# Substitutions in a minibinder against a DUF6922 domain-containing protein

The target, a DUF6922 domain-containing protein from the Microgenomates group: MTLQQPSSFPEFLTKYVWDIDVARLDIREKPPWLAARILDKGDEPAVHWLRQNYTSEEIRGVLKTSRDLSLRSASFWALIYGVPRSEVRCFQEPYLSQRKTLWPY

The starting 90-residue minibinder: GPKTYKELKKRLKKLRKKAKKQFKKDPEKAKKLDKLFEKAFNALEKYYPEELEEEGSKPPGSSEESESNYRNLIYADYAIEEIEERLKKN

A model of the two together, with the target as the first chain:
Amino acid sequence: MTLQQPSSFPEFLTKYVWDIDVARLDIREKPPWLAARILDKGDEPAVHWLRQNYTSEEIRGVLKTSRDLSLRSASFWALIYGVPRSEVRCFQEPYLSQRKTLWPY
Amino acid sequence: GPKTYKELKKRLKKLRKKAKKQFKKDPEKAKKLDKLFEKAFNALEKYYPEELEEEGSKPPGSSEESESNYRNLIYADYAIEEIEERLKKN
Repeated sequence: MTLQQPSSFPEFLTKYVWDIDVARLDIREKPPWLAARILDKGDEPAVHWLRQNYTSEEIRGVLKTSRDLSLRSASFWALIYGVPRSEVRCFQEPYLSQRKTLWPY
Repeated sequence: GPKTYKELKKRLKKLRKKAKKQFKKDPEKAKKLDKLFEKAFNALEKYYPEELEEEGSKPPGSSEESESNYRNLIYADYAIEEIEERLKKN
């Protein structure tokens, strides 16, 4: 099923959501998984949109709870948003050990 | 591409001189800014402008430490922006 009628849905975000059930997607709810995906893999328009549509506190919350960022992305954005490394989910066990074994995402 | 890279590199060097002067006696702020500078310089070192004629020097996408080129410019640009904001809030 293709995206239907997200007339307010930013077109440049479609590449980050086509692998999910978009009928259940509501970007107005500011899903943390979308933020994590954009922080990890977003291009410039996506990152810009994210920073205008999520507060800094919401992004800090994503860094503290998400394990779905590469270690480079998590390290970088934690530095930008002032989240101590000990509070960043990607650097907590067992996720840190698993990611170093599999890939540096 | 190459002009954006050169502009970011030039801005980053100027900002580093300014930051060293401004936070000379504040080691905690200096330490955090040094990390931002490190991230920005590292990202620019990994950037491979497509217009360069060194086709064999571009690493293959096989390294897990490699990022796509656009991500390297994003890291540099947003690190510079954050440095500028921290210098302004002093």

The binder's helices 2 and 3 cover a hydrophobic patch formed by target V47, F76, W77, L79 and I80, bordered by the target's charged D43, E44, R51 and R72. All structures and binding effects here are computed and would need experimental confirmation. Each variant is made from, and compared with, the incumbent, the best design so far.

1. Should the binder carry I74E and R86L, its predicted affinity falls sharply. On helix 3, I74 rests against target D43 and E44, while binder R86 hydrogen-bonds to the backbone of target L79. The variant cannot be placed reliably; a new carboxylate beside acidic residues may be repelled.

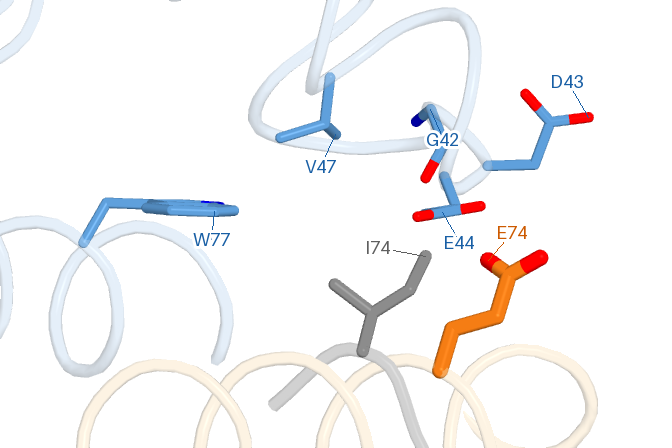
I74E near target D43 and E44, with the old side chain gray, the new orange and target residues blue. Only one of the repeated predictions is pictured each time, with dashes for its possible hydrogen bonds; a bond that most other predictions lack is treated as absent in the text.

2. The K39N, K46A, E82Q variant's predicted affinity drops steeply. In the incumbent, K39 on helix 2 contacts target S75 and L79, and binder E82 meets target I80. Removing binder K46 might ease repulsion from target R72, but no dependable complex emerges to show what happens.

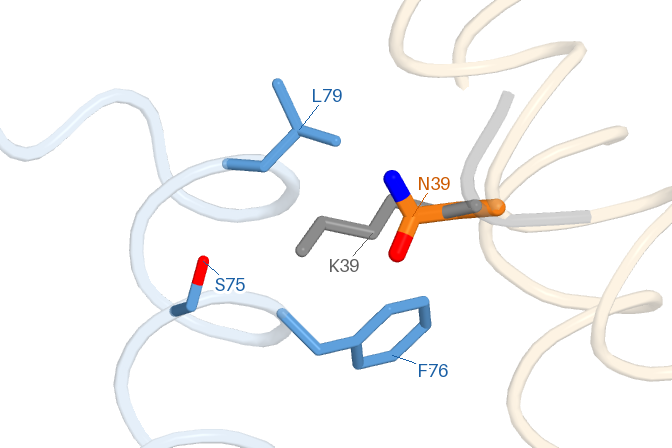
K39N beside target S75, F76 and L79.

3. Carrying E65I, E67D and Y75E, the modelled complex appears far less stable, and its geometry is uncertain. The original glutamates hardly engage the target, whereas Y75 lies against target R72 and F76 and hydrogen-bonds to S73. A charge replacing that ring is the likeliest cost.

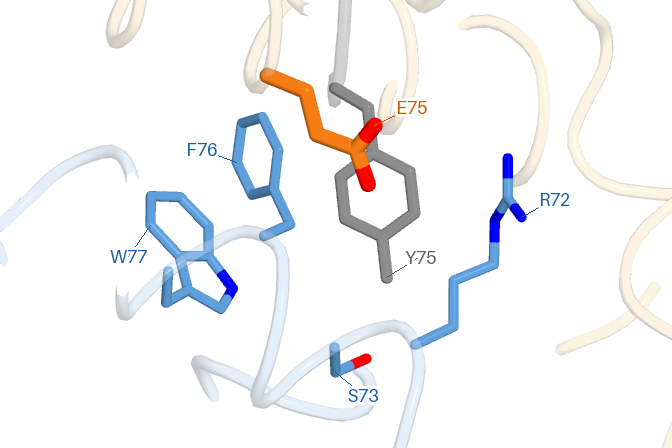
Y75E beside target R72, S73 and F76.

4. Should the binder carry K39L, A43K and E64K, its expected affinity falls greatly, with no trustworthy binding mode. Leucine cannot keep K39's hydrogen bond to target S75, and binder K43 may bring positive charge too near target R72.

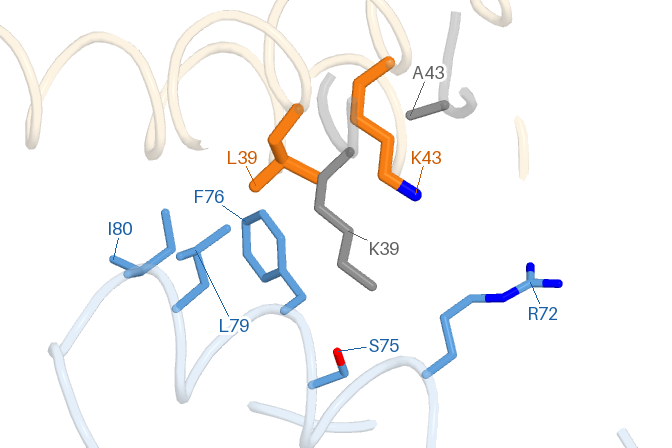
K39L and A43K near target R72, S75 and L79.

5. The R71Q, Y75W, E82D variant's computed affinity is much lower. On helix 3, R71 hydrogen-bonds to the target backbone at L39, D40 and G42, a network glutamine probably cannot span. Tryptophan may also crowd target F76, though the placement is too uncertain to tell.

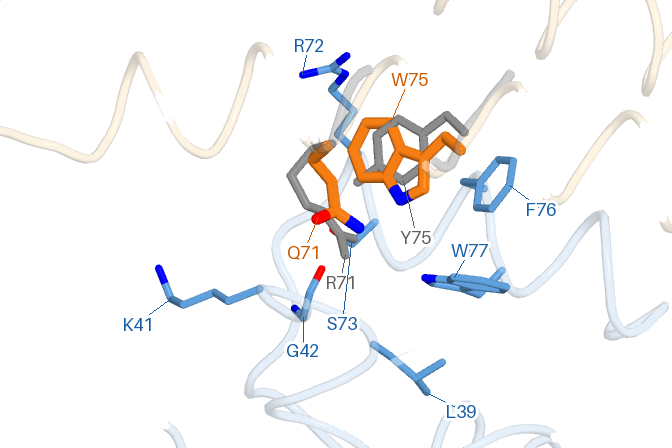
R71Q and Y75W near target L39, G42 and F76.

6. Carrying E64K, Y75L and Y78S, the predicted complex appears far less stable and has no settled arrangement. Binder Y78 covers target V47, R51, F76 and W77. Losing both rings from helix 3 plausibly leaves this patch poorly filled.

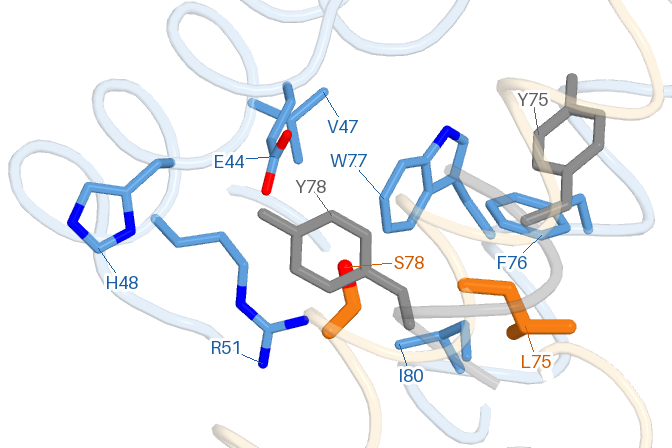
Y78S and Y75L near target V47, F76 and W77.

7. Should the binder carry K35A, L36I and N72L, its predicted affinity falls markedly. Both helix 2 positions still touch target L79, and binder E81 gains a salt bridge to target R51. However, binder L72 loses asparagine's hydrogen bond to target R72, which may outweigh that gain.

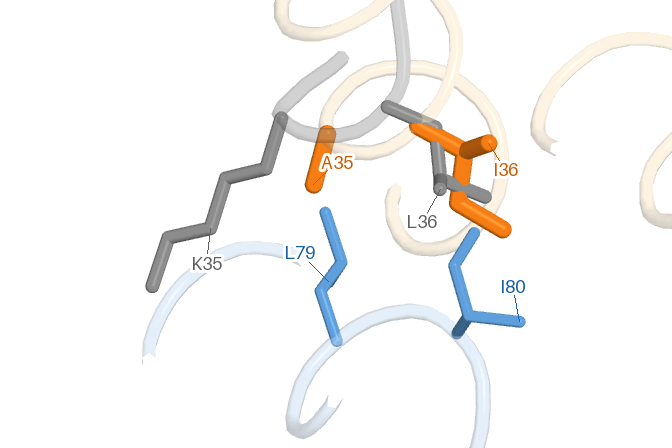
L36I and K35A beside target L79 and I80.

8. The K39F, N42I, Y70R variant's predicted affinity increases, making it the incumbent. The binder shifts: F39 nestles against target S75, F76, L79, W103 and Y105, and binder I42 meets the target's W103–Y105 loop, where asparagine only grazed target R72. Binder R70 gives up tyrosine's contacts with target K41 and D43, while binder S68 gains hydrogen bonds to target R72. Broader nonpolar burial probably helps, though no substitution is tested alone.

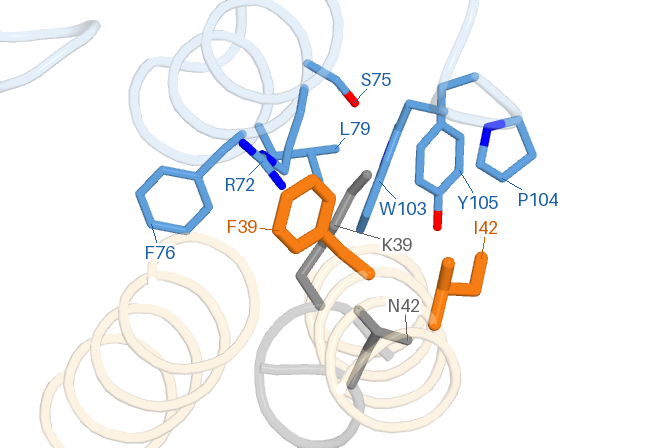
K39F and N42I near target F76, W103, P104 and Y105.

9. Carrying K35W and A79Y, the modelled complex appears far less stable than the new incumbent. Binder K35 leans on target L79, and binder A79 just reaches target F76. Large rings may not fit here, but no reliable structure confirms this.

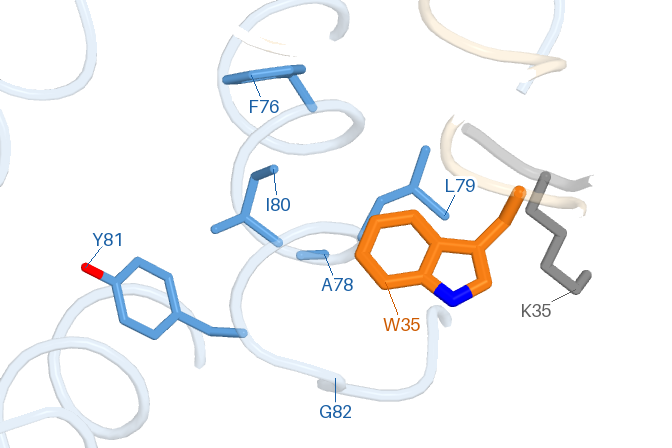
K35W, laid onto the earlier design's pose, near target L79 and I80.

10. Should the binder carry S68N and N72D, its expected affinity drops sharply. Binder D72 turns a hydrogen bond with target R72 into a salt bridge, but binder N68 loses serine's bonds to that arginine, and the binder shifts. The charge pair apparently fails to compensate.

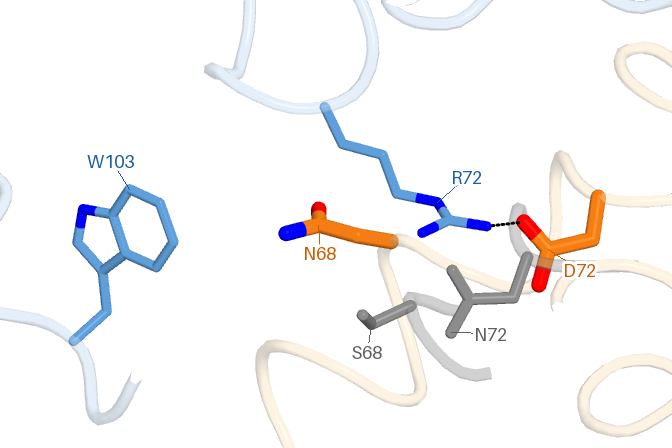
N72D and S68N near target R72 and W103.

11. The K46Y, N72D, A79G variant's computed affinity decreases greatly. The same salt bridge forms, and again the binder moves and loses its S68 bonds to target R72, this time with serine present. Aspartate may therefore disturb that network. Binder Y46 also loses lysine's contact with target W103, and glycine could weaken helix 3.

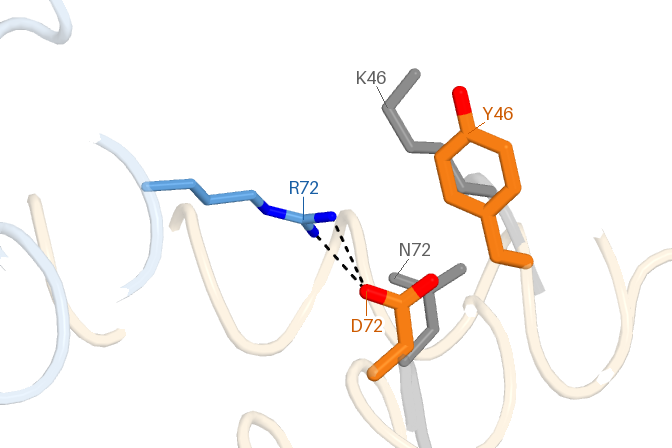
N72D and K46Y near target R72, with the old binder laid onto the new pose.

12. Carrying L36I, E38A and R71M, the predicted complex appears much less stable. Binder position 36 moves from target L79 to I80, and binder A38 stays against target Y105. Methionine cannot donate R71's hydrogen bonds to the backbone of target K41 and G42, the most plausible cause.

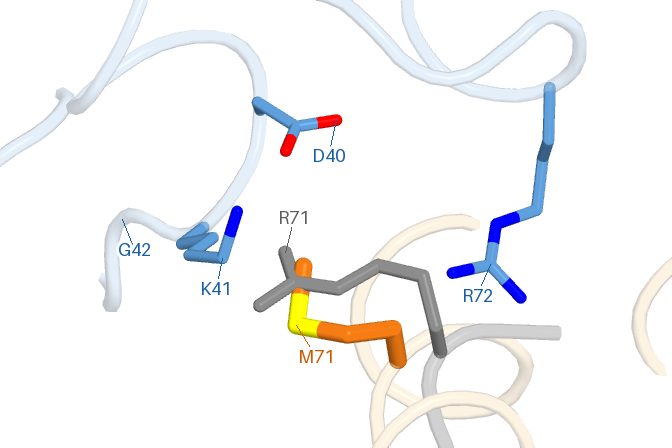
R71M beside target D40, K41 and G42.

13. Should the binder carry L36I and Y78F, its predicted affinity rises, and both are kept. Binder I36 touches target I80 as well as L79. Binder F78 retains target F76 and W77 and adds E44 and V47, while binder E81 gains a hydrogen bond to target H48. Shedding the hydroxyl may seat the ring better, although the two effects are not separated.

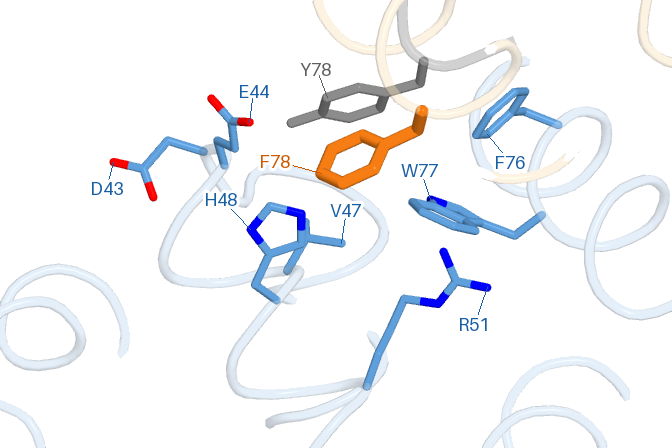
Y78F among target E44, V47, F76 and W77.

14. The F39G, I74M variant's predicted affinity decreases. Binder M74 gains contact with target D43, but glycine leaves little of F39's contact with target S75, F76 and L79. Lost burial and a more flexible helix 2 are likely reasons.

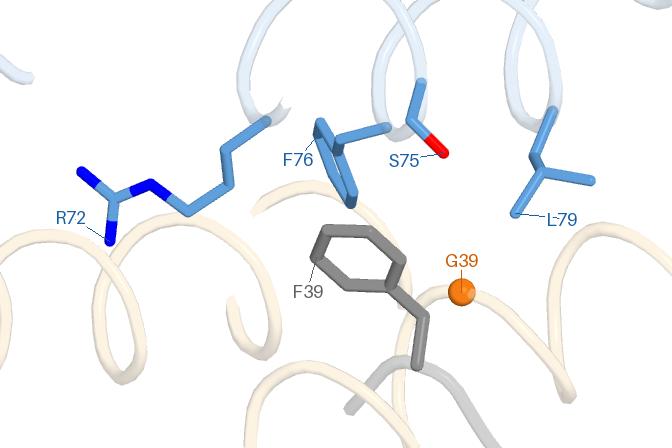
F39G beside target S75, F76 and L79.

15. Carrying F39Y, S68A and Y75M, the modelled complex appears less stable. Binder Y39 hydrogen-bonds to the backbone of target R72 but leaves target S75 and L79. Alanine forfeits serine's bonds to that arginine, and methionine keeps target F76 while losing R72 and S73. Any of these losses could contribute.

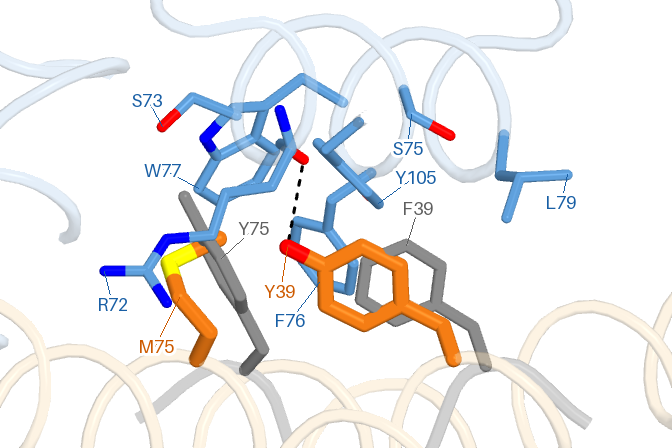
Y75M and F39Y near target R72, S73 and F76.

16. Should the binder carry I74L, Y75I and D77I, its expected affinity rises, giving a new incumbent. Binder positions 74 and 77, previously almost unengaged, now flank target E44, presumably along its methylene groups. Binder I75 keeps target R72 and F76 without tyrosine's hydrogen bond to S73, so that bond seems dispensable here. On helix 2, K35 and E38 gain contacts with target Y105.

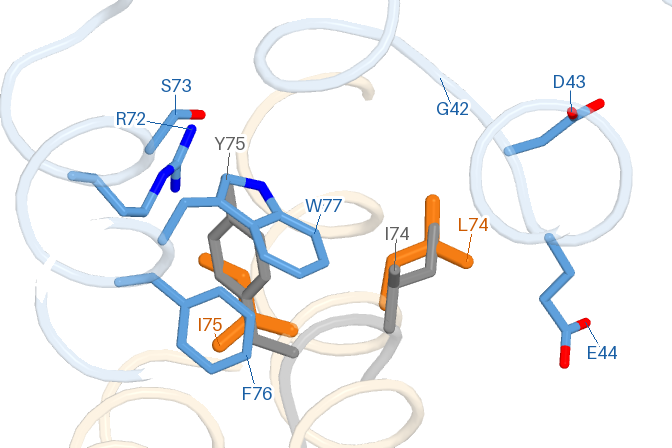
Y75I and I74L near target E44, R72 and F76.

17. The F78R, E81N, E82W variant's computed affinity falls steeply, leaving no credible docked structure. In the incumbent, F78 covers the hydrophobic patch, E81 hydrogen-bonds to target H48, and binder E82 pairs with target R51. Putting a charge on the patch while removing that salt bridge probably costs too much.

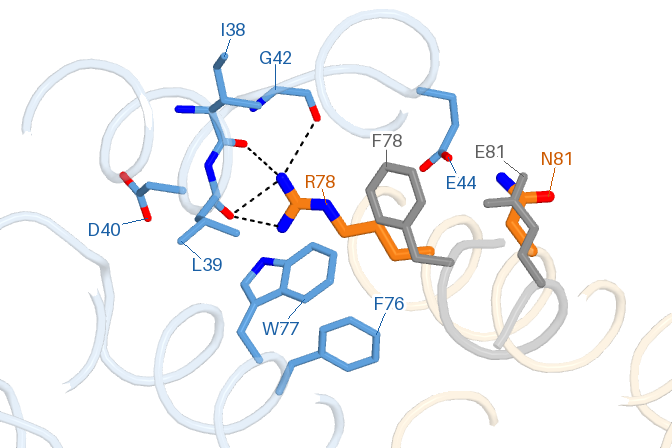
F78R and E81N near target E44, F76 and W77.

The best design is variant 16, predicted to bind far better than the start. It carries L36I, K39F, N42I, Y70R, I74L, Y75I, D77I and Y78F.

Its sequence: GPKTYKELKKRLKKLRKKAKKQFKKDPEKAKKLDKIFEFAFIALEKYYPEELEEEGSKPPGSSEESESNRRNLLIAIFAIEEIEERLKKN

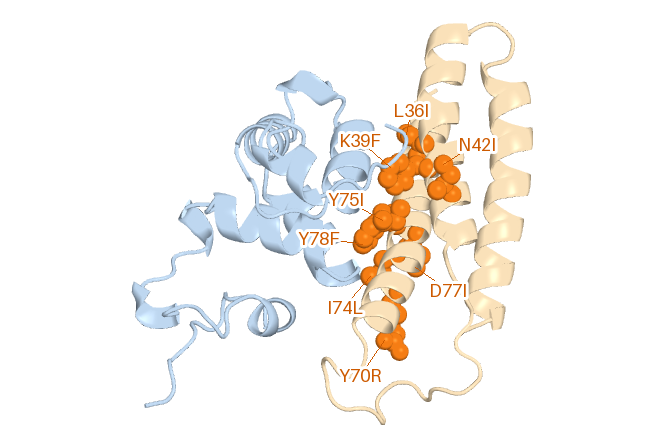
The final complex, with the target pale blue, the binder pale orange and side chains that differ from the start as orange spheres.

The predictions favor a binder with a nonpolar centre spread over both helices. On helix 2, that means isoleucine at 36 against target L79 and I80, phenylalanine at 39 bridging target F76 and W103, and isoleucine at 42 against target W103 and P104. On helix 3, it means phenylalanine at 78 over target V47, F76 and W77, and aliphatic side chains at 74 and 77 beside target E44. Position 75 accommodates isoleucine or tyrosine, but hydrophobicity alone is no guarantee: variants with leucine, methionine or tryptophan there fare worse. All these preferences come from combined substitutions.

Around that centre, the predictions favor keeping binder R71 for the target backbone near G42, binder S68 and neutral N72 for target R72, and binder E81 and E82 for target H48 and R51. They disfavor combinations that put charges at binder positions 74, 75 or 78, strip the ring from 39, add bulky rings at 35 and 79, or trade the hydrogen bonds around target R72 for a salt bridge.